# Substitutions in a nanobody against a phosphoribosyltransferase domain

The nanobody covers a patch where a loop runs into a helix bearing two leucines, next to a pair of short strand segments. This surface belongs to a phosphoribosyltransferase domain-containing protein from Candidatus Nomurabacteria. Nothing here is measured: all structures and outcomes are computed predictions.

Target: MNDLNSIGQKVNQFVIEHQAELADFDLVIGVSRGGLIPAALIAAKLDKPLIAAYIDRQNKVYLDKPEWIKDKKVLLVDDICRTGLTLSLIKKLAEEASPSLLKTFTLFCLSKSSFKTDYTTIIETDIKLPWD

Starting nanobody: QVKLEESGGGLVQAGRSLRLSCAASEHISSIGAMGWFRQAPGKERESVAVIAVSSDYTSYADSVKGRFTISRDNAKKTLYLQMNSLKPEDTAVYYCAADDVRRDLWTSWGQGTQVTVSS

In silico complex, binder last:
């Protein structure tokens, strides 16, 4: 079941399991809109700043505050990775802002995705999230 | 839903070139990304090349990098795949696909065009 409570518990478990390496990050980037939910939970638990990545109606990607990324250890967060194209585009954009480290998290990632998320739960079939 | 139709496939000798075209029913600017996929007999469909419509992003499978080039012509509503230095292992049915970046999902697929590379 993928309700808001179970997602909160999943994020909690993720932060506990990776606490030492997550404490090392400086900045969380959430992919608007669905990715902002796990990103805000992670950022709050780590007491780290949060910025957004956006996709406009013309499918163009952009970052809220790309100047905050330079020389920072950055965690890029989305809710679900299906094809991997969204994360591929946003990761490329964030890398152009010269972070010292960039890692990726999703709540779930389809096994057929071309993008290899650094932290995720692999699923074989698509699922519906409560904000869908 | 955008409708996609591939053309330009055929039989070609190894080392030669072929250009595939994909006609779209809608303006390409309303599509987030497009791509070429292929499926050889007895194998799963694999990504070959992807192009985002609103940026300079392209991506290629390792097996075709340096030999294949994806491009688009927005005015003609057409996606292209230039295939140079063809090898017998490039033999497959080639599919055009369209993706909505906001959904992170390949939403539309063409019917496919056969490319056969003879040694």
């Amino acid at each position: 079941m993928n309700d808001l409570n179970s997602i909160g518990q999943k994020v909690n478990q993720f932060v506990i399991e990776h606490q030492a390496e997550l404490a090392d990050f400086d900045l969380v980037i959430g992919v608007s809109r669905g990715g902002l939910i796990p990103a805000a939970l992670i950022a709050a638990k780590l007491d780290k700043p949060l910025i957004a990545a956006y996709i406009d109606r013309q499918n163009k990607v952009y970052l809220d505050k790309p100047e905050w990324i330079k020389d920072k250890k950055v965690l890029l967060v989305d809710d679900i990775c299906r094809t991997g194209l969204t994360l591929s585009l946003i990761k490329k954009l964030a890398e152009e802002a010269s972070p010292s480290l960039l890692k990726t998290f999703t709540l779930f990632c389809l096994s057929k995705s071309s993008f290899k998320t650094d932290y995720t739960t692999i699923i074989e079939t698509d699922i519906k999230l409560p904000w869908d | 839903q955008v409708k996609l139709e591939e053309s330009g496939g055929g039989l070609v000798q190894a080392g030669r070139s072929l250009r595939l075209s994909c006609a779209a029913s809608e303006h390409i600017s309303s599509i987030g990304a497009m791509g070429w996929f292929r499926q050889a007999p007895g194998k799963e469909r694999e990504s070959v090349a992807v192009i985002a419509v609103s940026s300079d992003y392209t991506s290629y499978a390792d097996s075709v990098k340096g030999r294949f080039t994806i491009s688009r012509d927005n005015a003609k509503k057409t996606l292209y795949l230039q295939m140079n230095s063809l090898k017998p292992e490039d033999t497959a049915v080639y599919y055009c696909a369209a993706d909505d970046v906001r959904r992170d999902l390949w939403t539309s697929w063409g019917q496919g065009t056969q490319v056969t590379v003879s040694s």

Numbering is sequential along each chain, with no antibody scheme. Each trial is compared with the working design, meaning the best one so far.

## Trial 1: R102N

In the binder's CDR3, R102 rests against target I55 and hydrogen-bonds to its backbone, while its own backbone bonds to target N59. With asparagine, predicted affinity falls. The variant cannot be placed reliably, but the shorter, polar side chain may cover I55 less well.

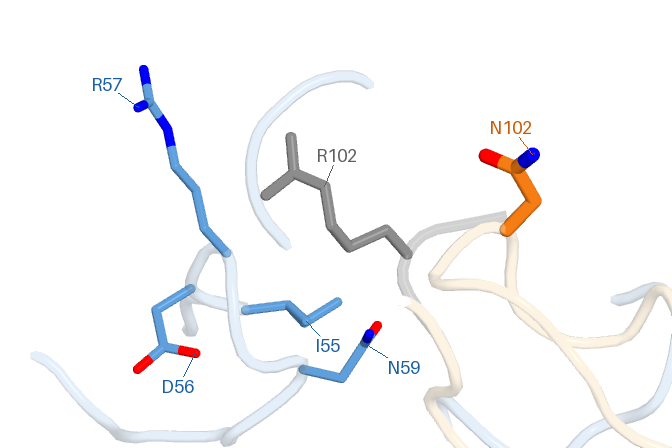
R102N overlaid on the earlier pose, with the old side chain gray, the new one orange, and target I55, D56, R57 and N59 blue. Here and below, any dashes link polar atoms that lie close in one sampled model; the text goes by what most predictions agree on, which may be fewer bonds.

## Trial 2: L105N

L105 in CDR3 only grazes target R82 and T83. Predicted binding is essentially unchanged, and leucine stays. N105 leans on target R82, and binder V101 picks up target L85, to no clear benefit. The position seems peripheral.

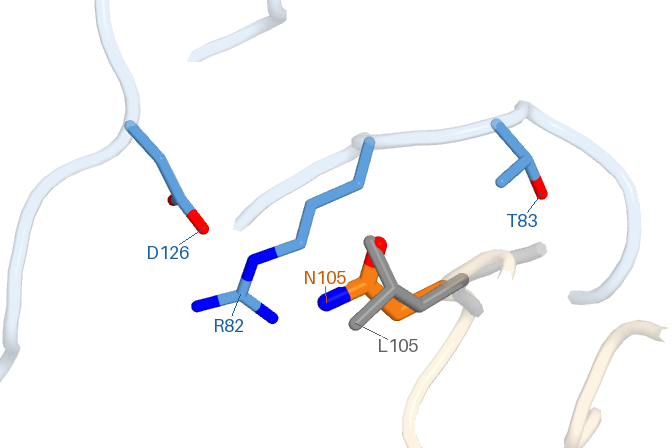
L105N with target R82, T83 and D126.

## Trial 3: D104F

CDR3's D104 hydrogen-bonds to the target backbone from R82 through T86, where loop meets helix. The predicted effect of phenylalanine is negative. No dependable pose emerges. A carboxylate suits the free backbone NH groups at a helix's start, and an aromatic ring presumably cannot replace it.

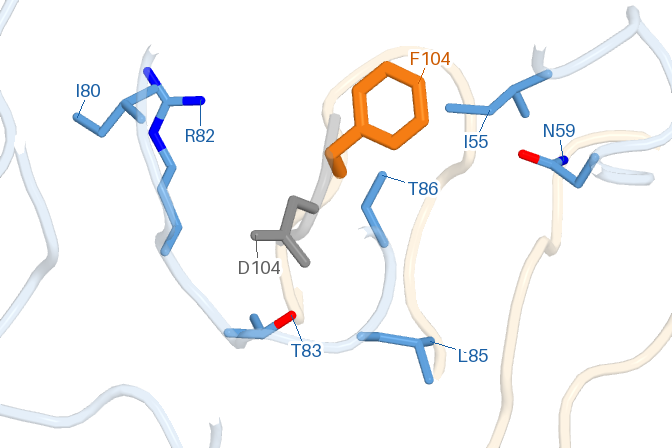
D104F overlaid on the earlier pose, near target I80, R82, T83, L85 and T86.

## Trial 4: V101P

V101 in CDR3 nestles among target I55, N59, T86 and L89, with backbone hydrogen bonds to N59 and T86. Predicted affinity decreases, and the binder's placement becomes uncertain. Proline lacks a backbone NH and constrains the loop, either of which could disturb those bonds.

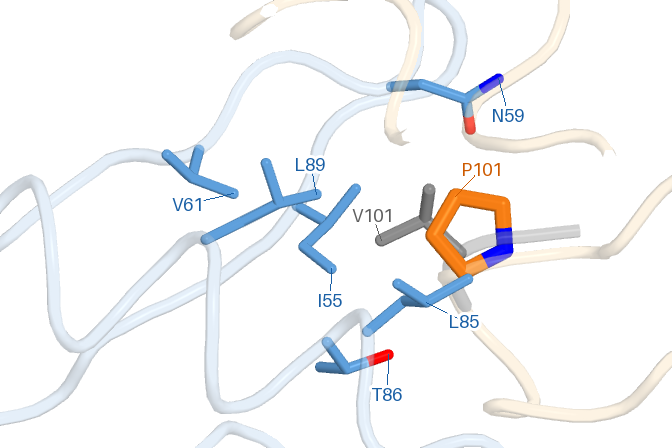
V101P among target I55, N59, T86 and L89.

## Trial 5: S55K

S55 in CDR2 just brushes target L89. The variant is about level by the score, so serine is retained. Lysine finds no lasting partner on the target and probably points into solvent.

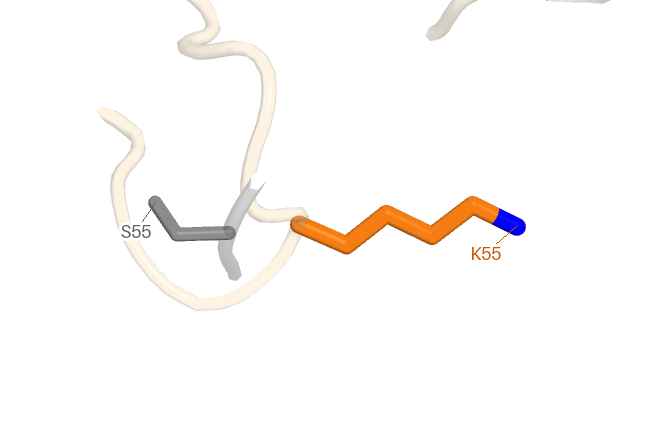
S55K with the old binder overlaid on the new pose and no target residue near enough to draw.

## Trial 6: S54N and D104T

S54 in CDR2 bonds to the backbone of target N59 and touches K60, while binder D104 holds the target's R82 to T86 stretch. Together, the substitutions reduce predicted binding. There is no trustworthy pose to inspect. Losing the carboxylate is a plausible cause, though S54N may contribute.

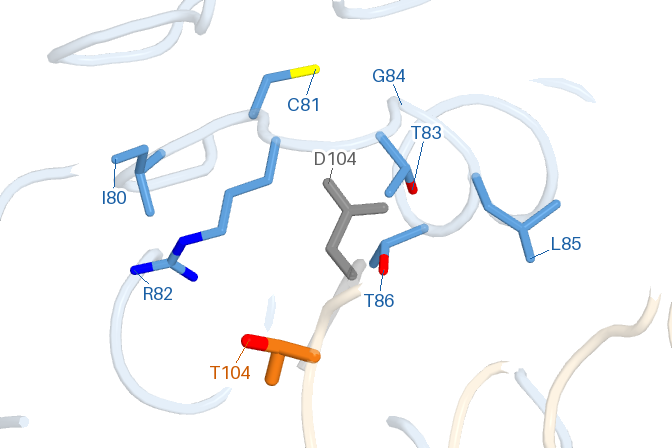
D104T overlaid on the earlier pose, beside target I80 through T86.

## Trial 7: A33V

A33 in CDR1 sits against target L85. Predicted affinity rises, and A33V enters the working design.

Valine itself only skims target L85 and L89. Elsewhere, binder I31 gains a backbone hydrogen bond to target N59 as binder R102 loses one, and binder Y57 leaves target S88. The benefit may come from a small resettling of the loops.

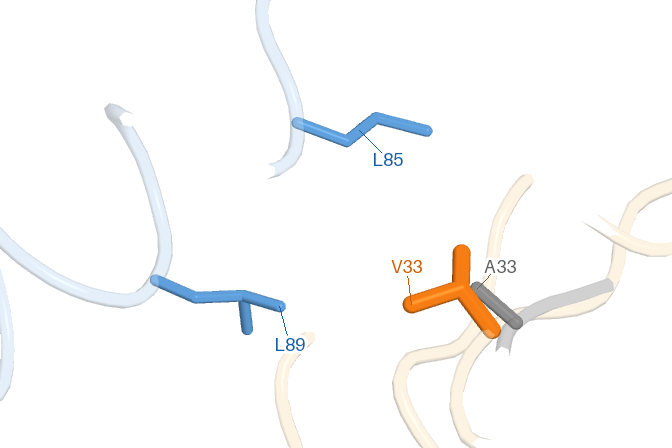
A33V with target L85 and L89.

## Trial 8: W106F

W106 in CDR3 lies over target T83 and L85. Phenylalanine is inferior by the score and yields no reliable complex. The smaller ring may cover this patch poorly or give CDR3 less support.

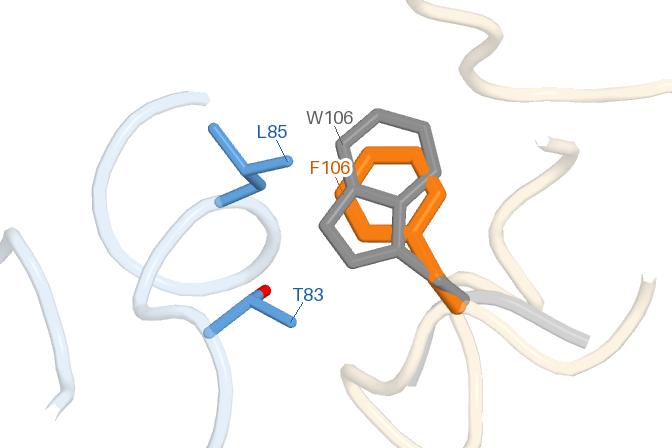
W106F beside target T83 and L85.

## Trial 9: D99K

D99, early in CDR3, hydrogen-bonds to target T83 and contacts L85. Reversing its charge makes predicted affinity fall sharply. The pose is unresolved, but a long, positively charged side chain may be hard to accommodate beside the target leucine.

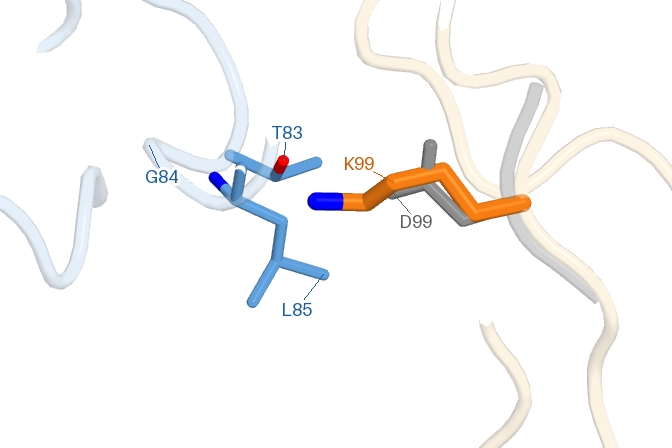
D99K overlaid on the earlier pose, near target T83, G84 and L85.

## Trial 10: R103I

CDR3's R103 meets the target through a hydrogen bond from its backbone to R82. Predicted binding is reduced, with no convincing pose. A backbone contact does not explain why the side chain matters; perhaps β-branched isoleucine favors a different loop shape.

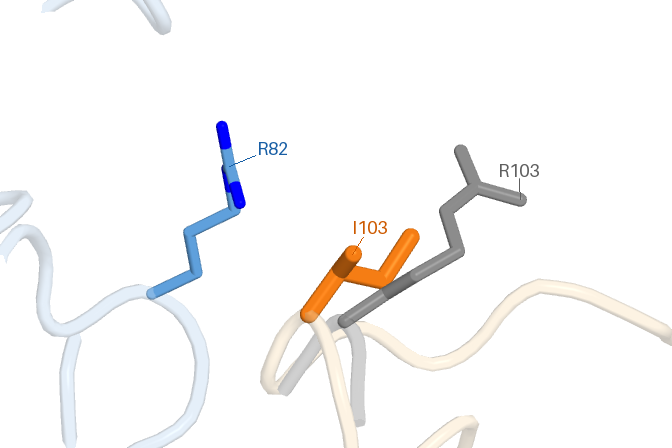
R103I next to target R82.

## Trial 11: D99I

Binder D99, bonded to target T83 and touching L85, now becomes isoleucine. Predicted affinity increases greatly, and the substitution is carried forward.

I99 gives up the T83 bond, keeps the L85 contact and gains a backbone hydrogen bond to target N59. Burying a charge beside a leucine means stripping away its water, so a neutral residue may save more than the lost bond is worth.

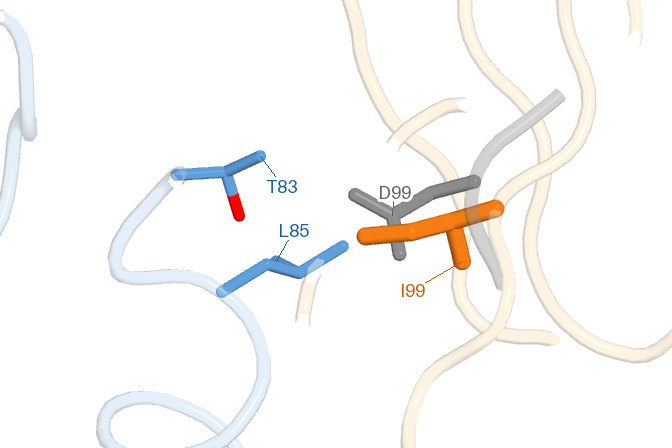
D99I with target T83 and L85.

## Trial 12: V101L

Binder V101 occupies the space between target I55, N59, T86 and L89, and leucine adds one carbon. The predicted effect is positive, so the working design takes L101.

Leucine preserves these contacts and the backbone bonds while also reaching target L85, which suggests that it fills a largely hydrophobic hollow more completely. Binder V33 now touches target N59, and binder R102 comes up against target R57, bringing positive charges together.

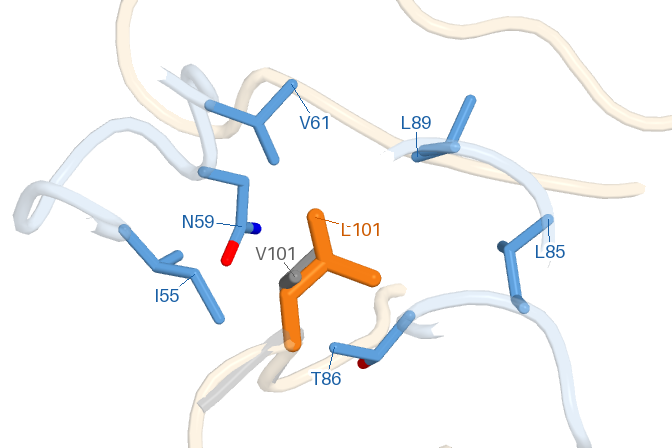
V101L among target I55, N59, V61, L85, T86 and L89.

## Trial 13: I99L

Binder I99 contacts target L85 and bonds through its backbone to target N59. Its isomer leucine is inferior by the score, so isoleucine remains.

L99 still touches L85 but lacks the N59 bond. Binder Y57 loses target K92, and although binder R102 moves off target R57, binder R103 approaches the similarly charged target R82. Side-chain shape at 99 seems to influence how the loop sits.

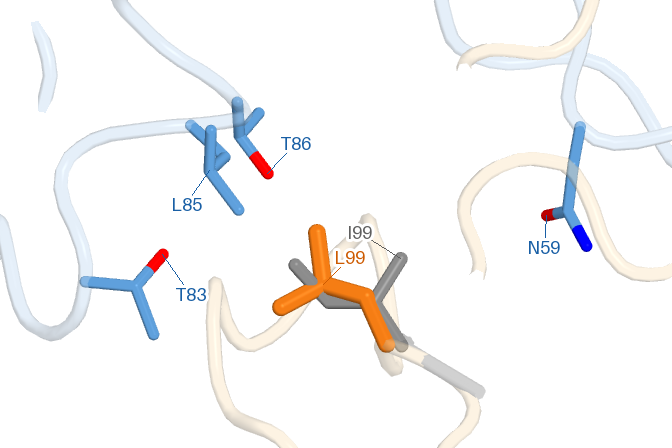
I99L with target N59, T83, L85 and T86.

## Trial 14: L101T and D104N

Binder L101 fills the hollow lined by target I55, L85 and L89, and binder D104 grips the start of the helix. Predicted affinity decreases steeply, and no pose is well defined. Threonine offers less hydrophobic surface, while asparagine keeps aspartate's shape without its charge. Either or both could be responsible.

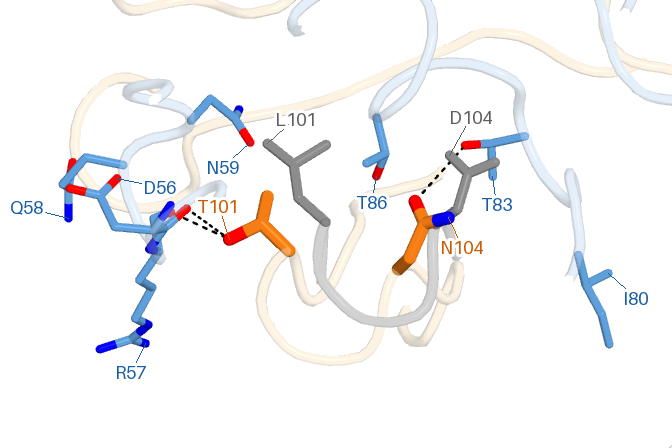
L101T and D104N near target R57, N59, I80, T83 and T86.

## Trial 15: I99H and R102V

Binder I99 engages target L85 and N59. Binder R102 bonds to the backbone of target I55 and lies against both I55 and R57. Predicted binding is improved, and both substitutions are kept.

H99 retains isoleucine's contacts and restores a hydrogen bond to target T83. V102 still touches I55, dropping the backbone bond along with the close approach to R57. The restored bond and the relief of charge repulsion are both plausible explanations, which this trial cannot separate.

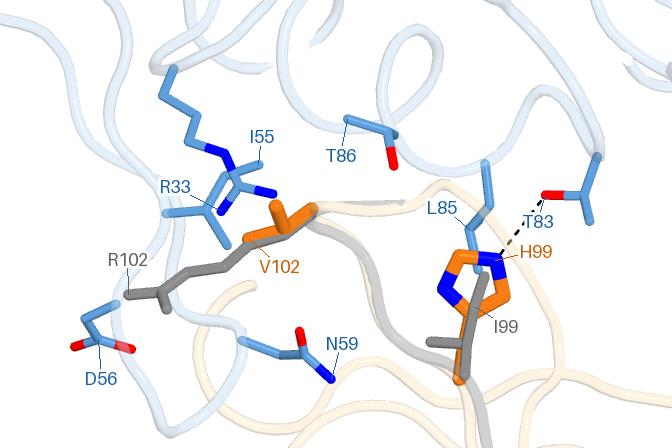
I99H and R102V with target I55, N59, T83 and L85.

## Trial 16: V50L

V50 in CDR2 rests on target L85. The predicted effect of leucine is strongly negative, and valine stays.

L50 still contacts L85, but the arrangement around target N59 changes. Binder I31 and H99 lose their backbone bonds to it, and binder V33 loses contact. Binder S30 gains a backbone bond to N59, and H99 settles against target T83, apparently without compensating. The extra bulk may push neighboring loops out of position.

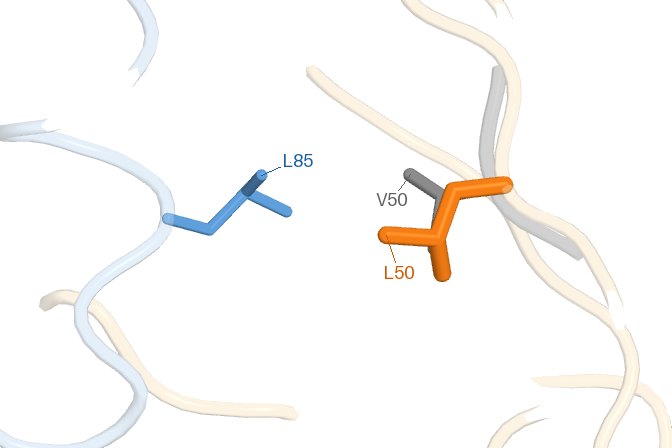
V50L beside target L85.

## The final design

The best design comes from trial 15. It carries A33V, D99H, V101L and R102V, is far superior to the start by the score, and has a confidently predicted interface.

Final nanobody: QVKLEESGGGLVQAGRSLRLSCAASEHISSIGVMGWFRQAPGKERESVAVIAVSSDYTSYADSVKGRFTISRDNAKKTLYLQMNSLKPEDTAVYYCAAHDLVRDLWTSWGQGTQVTVSS

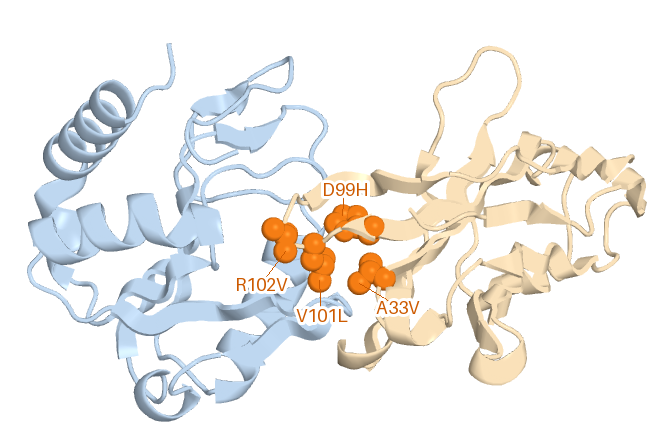
The final complex, with the target pale blue, the binder pale orange and the side chains that differ from the start as orange spheres.

## What this target wants from a binder

The predictions favor an interface led by CDR3, with a polar anchor beside a hydrophobic patch. The anchor is binder D104, bonded to the target backbone from R82 to T86; every variant that replaces it fares worse, though only phenylalanine is tried alone. On the hydrophobic side, binder L101 spans target I55, L85 and L89, supported by binder V50, A52, Y57 and W106. Valine is preferred to alanine at binder position 33.

Binder position 99 favors isoleucine over aspartate, lysine or leucine, and histidine does well when paired with V102. Target N59 appears to tie the loops together, forming hydrogen bonds with the backbones of binder I31, H99 and L101.

In the binder, the predictions argue against lysine at 99, proline at 101, asparagine at 102, isoleucine at 103, a smaller ring at 106 and added bulk at 50. Positions 55 and 105 each tolerate the one substitution tried, with no clear gain.